The site's most distinctive residue was the serine of an Asp-Ser-Leu motif, the point at which acyl carrier proteins typically carry their phosphopantetheine arm. The target was a putative acyl carrier protein from Actinomycetes, and the binder was an antibody Fv. Every structure and binding outcome here came from computation, not experiment.

Target sequence: MSSEFSIDDLKRILAEGAGGENELTGDIEDVAFEDLGYDSLALLETGSRIGREYGVEFEDTAFVDVDTPRDLVDVVNAHLPAHAARG

Starting design: VH: QVQLVQSGAEVKKPGSSVKVSCKASGGTFSKYQISWVRQAPGQGLEYLGYIATILGRTNYNEKFKGRVTITADKSTSTAYMELSSLRSEDTAVYYCARINRGSGSSGKTFDVWGQGTMVTVSS VL: DVVMTQSPLSLPVTLGQPASISCRSSQSFLSILLLYFLNWFQQRPGQSPRRLIYKLSTRDSGVPDRFSGSGSGTDFTLKISRVEAEDVGVYYCMQNLQLQRTFGQGTKLEIK

Co-folded model of the target and the binder:
Amino acid sequence: MSSEFSIDDLKRILAEGAGGENELTGDIEDVAFEDLGYDSLALLETGSRIGREYGVEFEDTAFVDVDTPRDLVDVVNAHLPAHAARG
Amino acid sequence: QVQLVQSGAEVKKPGSSVKVSCKASGGTFSKYQISWVRQAPGQGLEYLGYIATILGRTNYNEKFKGRVTITADKSTSTAYMELSSLRSEDTAVYYCARINRGSGSSGKTFDVWGQGTMVTVSS
Amino acid sequence: DVVMTQSPLSLPVTLGQPASISCRSSQSFLSILLLYFLNWFQQRPGQSPRRLIYKLSTRDSGVPDRFSGSGSGTDFTLKISRVEAEDVGVYYCMQNLQLQRTFGQGTKLEIK
């Protein structure tokens, strides 16, 4: 099973956006966003940027239950066009 | 089952510093986020900042302009808040509180509170 | 930053009667998100604050069902359907949308 959106894509977008000075090196997939220095407002902004880049419209509330980068990657991939149909 | 026990009351002079401890029991301390909130006599609650114990990352209320320092010692499961250059306006009860682990971002609120530490700043 | 404004600041209530506490957000463009990041805390006399409600309307463990939270737009409400003697204390709303959490001023509930 492959994903069009990866943890490295997320790291790039976070580094370019609000709070881009936070260190995102290492295995951060299961570290809570607040422990990385990102609040829910920053996640809303990140979601807006992802939506523009990937052509996907997220409701403002799509990320309210996201806790970790892994959670966010999963939410984004669930909203992308079905990739399983390609395989 | 998680408890936060704080150090005892302090009386301090203006211009000095105070360091309040918050010892956690229960749970996995290395995954906690410990926040500090104060309450001046007869006043409301005021957020000071937090430490994310897993990475040591801190965030502080801008109002305190570098006067507050929050640290943690994983080996003793203890967080500390130090407030420097004390003024009479800093007289308050200082609380530590845990932000709950494993909740989504919307559930990241103060679910366990310490008993409070009275800090009195007087000449 | 988001300013949370409570009213009333003092609320005398007859035992057994309902009580209602209001909280208003300063940021209208965040109103839909605040439905998920609005919290209520109770502080009984001489005690630490206790989380009462989070995520607008989710009661914390051990909180009686006479407490309920709701909101629309920038206006949020904590209701107590029948006030009991143990409900005396100060109630605070709080937003956790931002890292820098902000509290309302508090509403002191007393039995008259």

HC and LC mark the binder's heavy and light chains, and residues without either label belong to the target. Numbering is sequential along each chain and follows no antibody scheme.

In the starting design, the first incumbent, the motif's Ser40 and Leu41 met CDR-L3. CDR-L1 lay over Leu44, Thr61 and Val64, while the heavy chain faced the acidic Glu34, Asp35 and Asp67.

## Variant 1: LC 97

With LC Leu97 changed to Glu, the binder was predicted to underperform the incumbent. This CDR-L3 leucine had rested against Ser40 and Leu41 and formed backbone hydrogen bonds with both. The variant gave no reliable pose, so it could only be inferred that a carboxylate was ill suited to a spot beside Leu41 and the acidic Asp39.

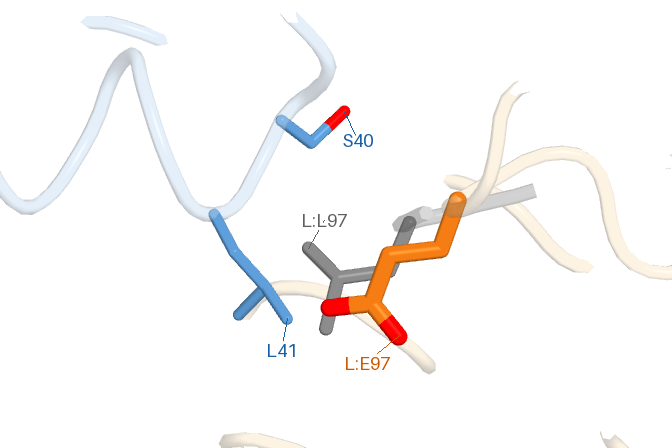
LC Leu97 to Glu, with the old side chain in gray, the new one in orange, and target Ser40 and Leu41 in blue. Dashes in these pictures mark polar contacts in a single prediction; the text counts only contacts that most of the models share.

## Variant 2: HC 54 and 102

HC Ile54 to Leu and HC Gly102 to Tyr were tried together, and modelled binding held steady. In CDR-H2, the leucine only grazed Asp35, where the isoleucine had packed, though HC Arg57 picked up contact there. In CDR-H3, the glycine had brushed Asp67 and the tyrosine found no lasting partner. Neither change was kept.

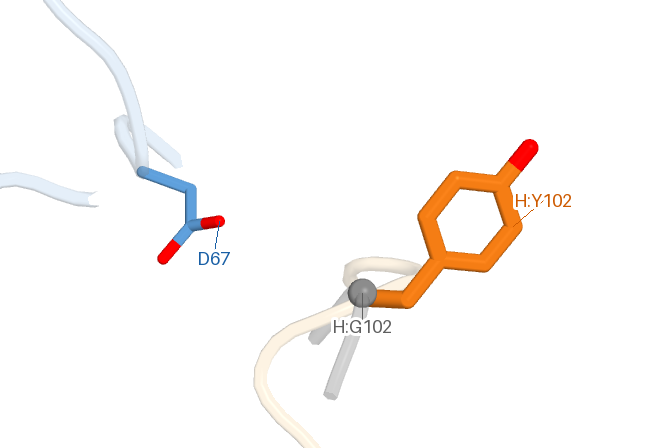
HC Gly102 to Tyr, shown with target Asp67.

## Variant 3: HC 104 and LC 37

The pairing of HC Gly104 to Asp with LC Phe37 to Asp ranked below the incumbent in predicted binding. The glycine had skimmed Val64 through Asp67, and the phenylalanine had covered Ser40 and Val64. Neither aspartate held a contact, the pose shifted, and LC Tyr36 left Thr61 and Val64. Trading a ring for a charge beside Val64 was a plausible cost, but the changes were not separated.

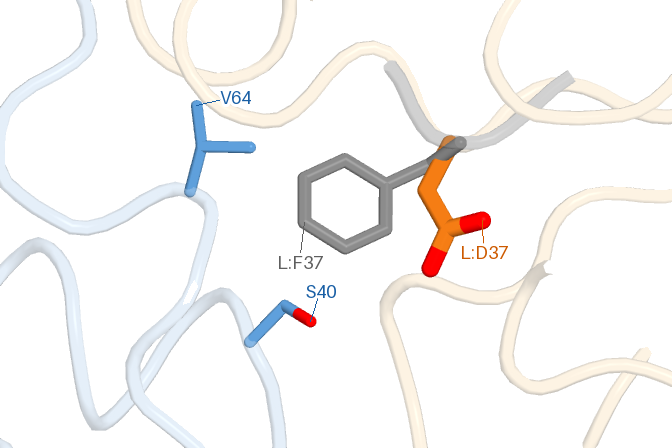
LC Phe37 to Asp, shown with target Ser40 and Val64.

## Variant 4: HC 52 and 102

On this prediction, HC Ala52 to Asn with HC Gly102 to His would make binding weaker. The asparagine kept the alanine's packing on Asp35 and added a hydrogen bond, as did HC Tyr50. However, HC Ile54 lost Asp35, HC Arg57 moved its packing from Leu36 to Asp35, and the histidine engaged nothing steadily. The larger residue at HC 52 may have disturbed its CDR-H2 neighbours more than the new bonds repaid.

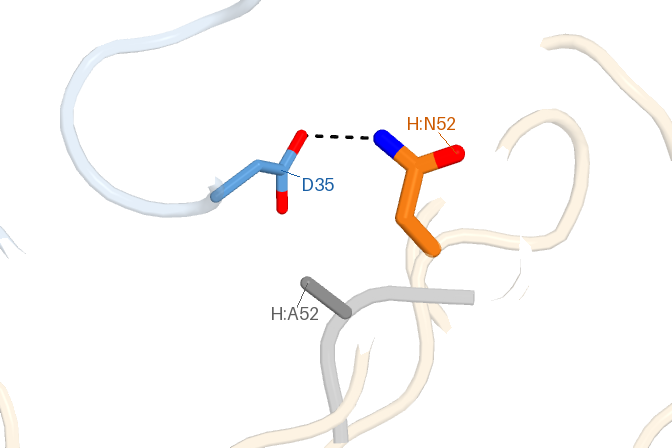
HC Ala52 to Asn, shown with target Asp35.

## Variant 5: HC 106 and LC 37

There was reason to expect weaker binding from HC Ser106 to Asp with LC Phe37 to Tyr. The CDR-H3 serine had hydrogen-bonded to Asp65 and the Val64 backbone. The aspartate kept none of this, perhaps repelled by Asp65 and Asp67. The tyrosine stayed against Ser40 but lost Val64, so both positions gave up the same target residue.

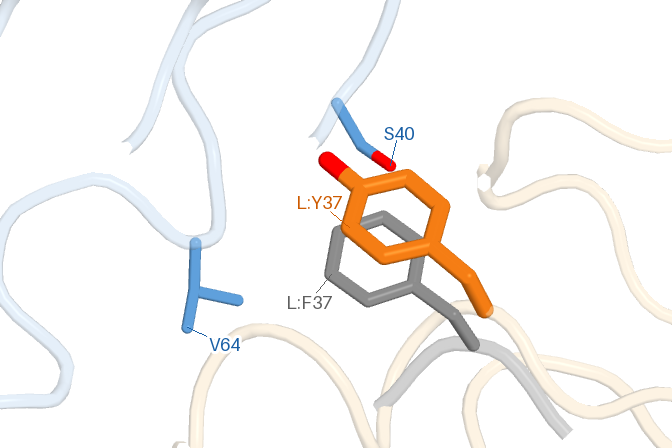
LC Phe37 to Tyr, shown with target Ser40 and Val64.

## Variant 6: LC 36 and 99

Under LC Tyr36 to Phe and LC Leu99 to Val, the interface was predicted to weaken. The phenylalanine preserved the tyrosine's packing on Thr61 and Val64. In CDR-L3, the valine retained the backbone hydrogen bond to Asp39 but lost the leucine's packing on Glu34, Gly37 and Asp39. Its shorter reach seemed the likelier cause.

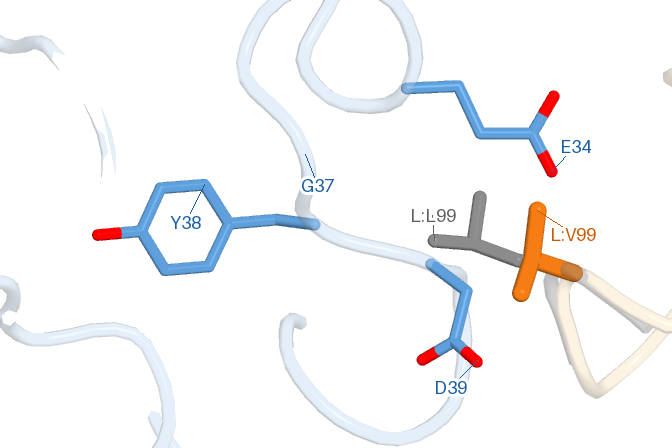
LC Leu99 to Val, shown with target Glu34, Gly37, Tyr38 and Asp39.

## Variant 7: HC 102

With HC Gly102 to Tyr alone in place, the binder appeared to match the incumbent in predicted binding. The ring again had no stable target contact. HC Lys108 gained contacts with Val66 and Asp67, while HC Ser106 and LC Phe37 loosened their hold on Val64, possibly an even exchange. The change was not kept.

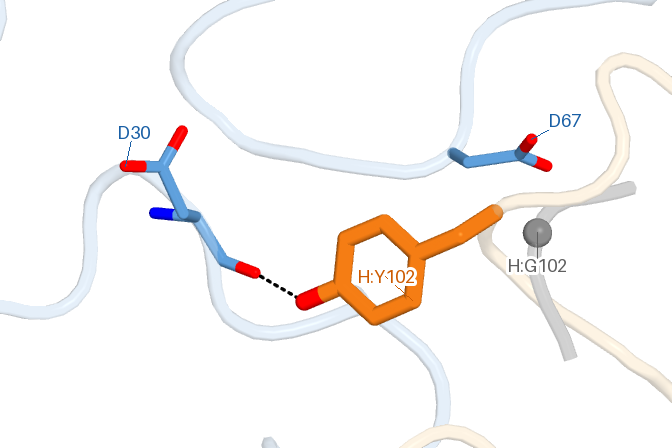
HC Gly102 to Tyr, shown with target Asp30 and Asp67.

## Variant 8: HC 33 and 52, LC 99

HC Gln33 to Lys, HC Ala52 to Lys and LC Leu99 to His were tried, and modelled binding dropped sharply. The CDR-H1 glutamine had hydrogen-bonded to Asp35, the alanine had sat against it, and the leucine had spanned Glu34, Gly37 and Asp39. No trustworthy pose emerged to explain the loss. Lysine complements an acidic surface in charge, but it may have been too bulky for the alanine's space.

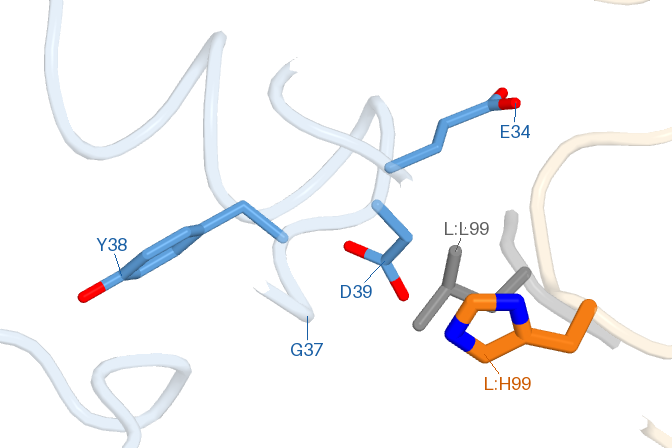
LC Leu99 to His, shown with target Glu34, Gly37, Tyr38 and Asp39.

## Variant 9: HC 106 and LC 97

The combination of HC Ser106 to Ile and LC Leu97 to Phe stood level with the incumbent in computed binding. The isoleucine exchanged the serine's hydrogen bonds for packing on Asp67. The phenylalanine kept the backbone bond to Ser40 and still leaned on Leu41, suggesting room for another hydrophobic residue. LC Leu33 and LC Leu34 gained packing, but LC Tyr36 and LC Phe37 lost some, and the salt bridge from LC Lys55 to Asp65 broke. The incumbent stayed.

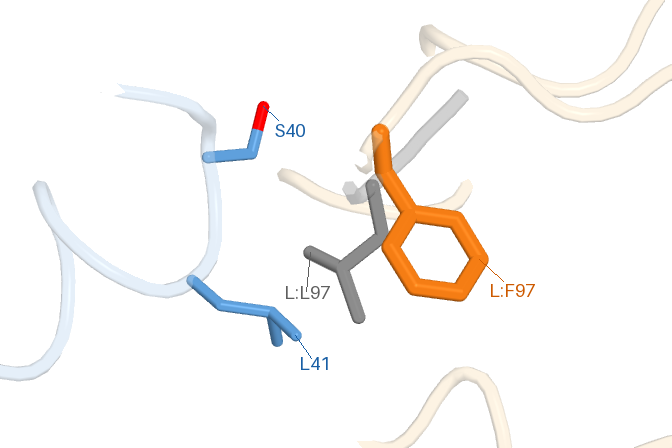
LC Leu97 to Phe, shown with target Ser40 and Leu41.

## Variant 10: LC 96

On this prediction, LC Asn96 to Ser would make binding stronger, and the variant became the incumbent. Both residues only grazed Glu34, so direct contact did not explain the gain. Elsewhere, LC Ile32 reached Thr61 and LC Leu33 reached Leu43 and Phe63, while HC Ile54, HC Ser106 and LC Tyr36 lost contacts. A smaller side chain in CDR-L3 may have let CDR-L1 settle onto the hydrophobic patch.

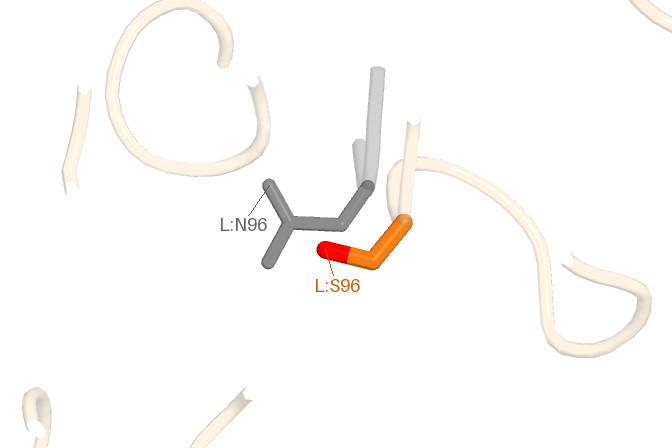
LC Asn96 to Ser, with no target residue near enough to be drawn.

## Variant 11: HC 57 and 108, LC 99

There was reason to expect that HC Arg57 to Tyr, HC Lys108 to Asn and LC Leu99 to Asn would weaken the new incumbent's binding. The tyrosine met Gly37 in place of Leu36. HC Asn108 bonded to Glu34, whereas the lysine had bonded to the Val66 backbone. LC Asn99 hydrogen-bonded to Gly37 and Asp39 but gave up packing on Glu34 and Gly37. The added polar contacts apparently did not replace the lost packing, which included LC Leu33 on Leu43.

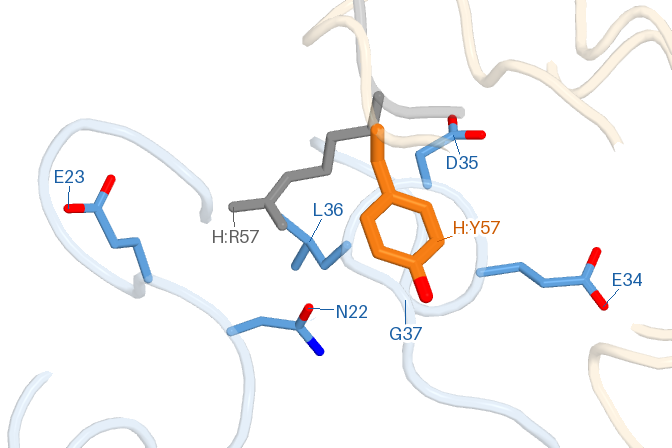
HC Arg57 to Tyr, shown with target Asn22, Glu23 and Glu34 through Gly37.

## Variant 12: LC 32 and 37

Under LC Ile32 to Lys and LC Phe37 to Asn, the interface was predicted to strengthen, and both CDR-L1 changes were carried forward. The isoleucine had rested on Asp60 and Thr61, whereas the lysine lay along Thr61 and Val64 and made a backbone hydrogen bond to Asp60. The asparagine replaced ring packing on Ser40 with a hydrogen bond, and a small neutral amide plausibly suited that serine. HC Gln33 lost its bond to Asp35. Neither change could be credited alone.

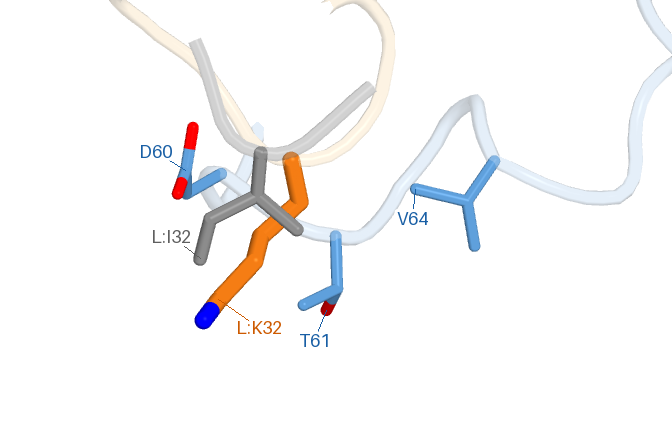
LC Ile32 to Lys, shown with target Asp60, Thr61 and Val64.

## Variant 13: HC 57 and LC 34

With HC Arg57 to Tyr and LC Leu34 to Ile in place, the modelled binder underperformed the incumbent. The arginine had hydrogen-bonded to Asn22 and lain across Leu36 and Gly37, of which the tyrosine kept only Gly37. The isoleucine held Ser40 and Leu44 but lost Leu41, and LC Lys32 lost its bond to Asp60. Either change in side-chain shape could have been responsible.

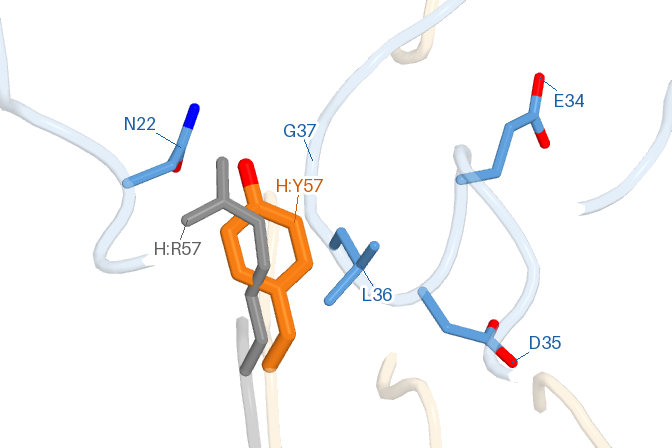
HC Arg57 to Tyr, shown with target Asn22 and Glu34 through Gly37.

## Variant 14: HC 102 and 104, LC 32

HC Gly102 to Tyr, HC Gly104 to Asp and LC Lys32 back to Ile were tried, and modelled binding rose, making this the incumbent. Neither glycine had held a contact, and the aspartate made none. The tyrosine now packed against Val31, Ala32 and Asp35 and hydrogen-bonded to Asp35 and the Ala32 backbone, while HC Arg101 moved its salt bridge from Asp35 to Asp67. The restored isoleucine packed on Asp60, Thr61 and Val64 and kept the backbone bond to Asp60, which therefore did not need lysine.

The tyrosine had made no predicted difference in variant 7, so any benefit presumably depended on the accompanying or earlier changes.

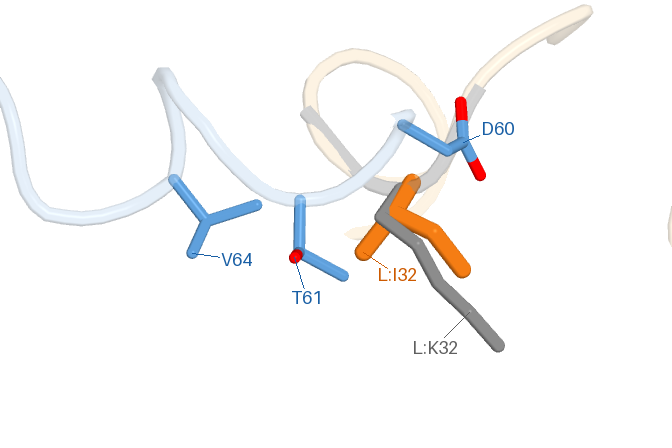
LC Lys32 to Ile, shown with target Asp60, Thr61 and Val64.

## Variant 15: HC 52 and 55

The pairing of HC Ala52 to Lys with HC Leu55 to Tyr ranked far below the incumbent in predicted binding. These CDR-H2 residues had packed on Asp35 and Val31 respectively, and the variant could not be placed with confidence. Crowding at HC 52 would fit variants 4 and 8 too, though that position was never changed alone.

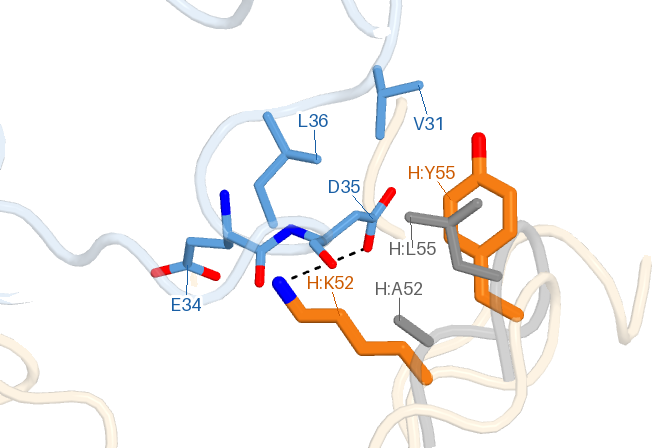
HC Ala52 to Lys and HC Leu55 to Tyr, shown with target Val31, Glu34, Asp35 and Leu36.

## Variant 16: HC 102, LC 32 and 99

On this prediction, HC Tyr102 to Trp, LC Ile32 to Tyr and LC Leu99 to His would make binding far weaker. The tryptophan, larger and lacking the hydroxyl, kept none of the contacts of HC Tyr102. LC Tyr32 lost Val64 and the backbone bond to Asp60. The histidine gained Tyr38 and hydrogen bonds to Gly37 and Asp39 but left Glu34. HC Tyr50 also lost Glu34 and HC Lys108 lost Asp67, suggesting that the bulkier rings together upset the fit.

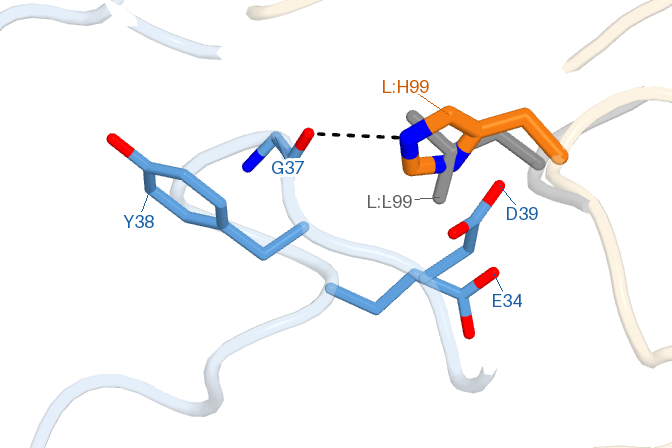
LC Leu99 to His, shown with target Glu34, Gly37, Tyr38 and Asp39.

## The resulting design

Variant 14 was the best overall, with a confidently modelled interface and predicted binding far better than the start. It carried HC Gly102 to Tyr, HC Gly104 to Asp, LC Phe37 to Asn and LC Asn96 to Ser.

Final design: VH: QVQLVQSGAEVKKPGSSVKVSCKASGGTFSKYQISWVRQAPGQGLEYLGYIATILGRTNYNEKFKGRVTITADKSTSTAYMELSSLRSEDTAVYYCARINRYSDSSGKTFDVWGQGTMVTVSS VL: DVVMTQSPLSLPVTLGQPASISCRSSQSFLSILLLYNLNWFQQRPGQSPRRLIYKLSTRDSGVPDRFSGSGSGTDFTLKISRVEAEDVGVYYCMQSLQLQRTFGQGTKLEIK

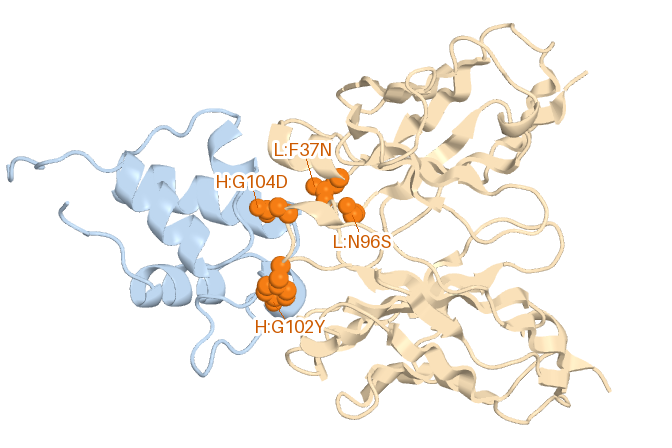
The whole final complex, with the target in pale blue, the binder in pale orange and the side chains that differ from the start as orange spheres.

## What the predictions favored

Over the target's hydrophobic patch, formed by Leu41, Leu43, Leu44, Phe63 and Val64, the predictions favored the aliphatic LC Ile32, LC Leu33 and LC Leu34. Around Ser40 they favored a neutral amide at LC 37 and a hydrophobic residue, Leu or Phe, at LC 97, with a small serine beside it at LC 96. Leucine was preferred at LC 99, where it spanned Glu34, Gly37 and Asp39.

On the acidic side, the preferred design placed HC Arg101, HC Lys108 and LC Arg101 in salt bridges with Glu34 or Asp67, and bonded HC Tyr50 to the Glu34 backbone. Val31 and Asp35 were covered by a small HC Ala52, the aliphatic HC Ile54 and HC Leu55 and, in this background, HC Tyr102. The long side chain of HC Arg57 reached Asn22 and Leu36.

The predictions disfavored acidic residues at LC 37, LC 97 and HC 106, larger residues at HC 52, tyrosine at HC 57 and every replacement tried at LC 99. Of these, only the LC 97 change was tested alone, so the rest remained inferences. Extra hydrogen bonds or positive charge did not ensure a predicted gain, and the variants that advanced kept or extended the packing on the hydrophobic patch.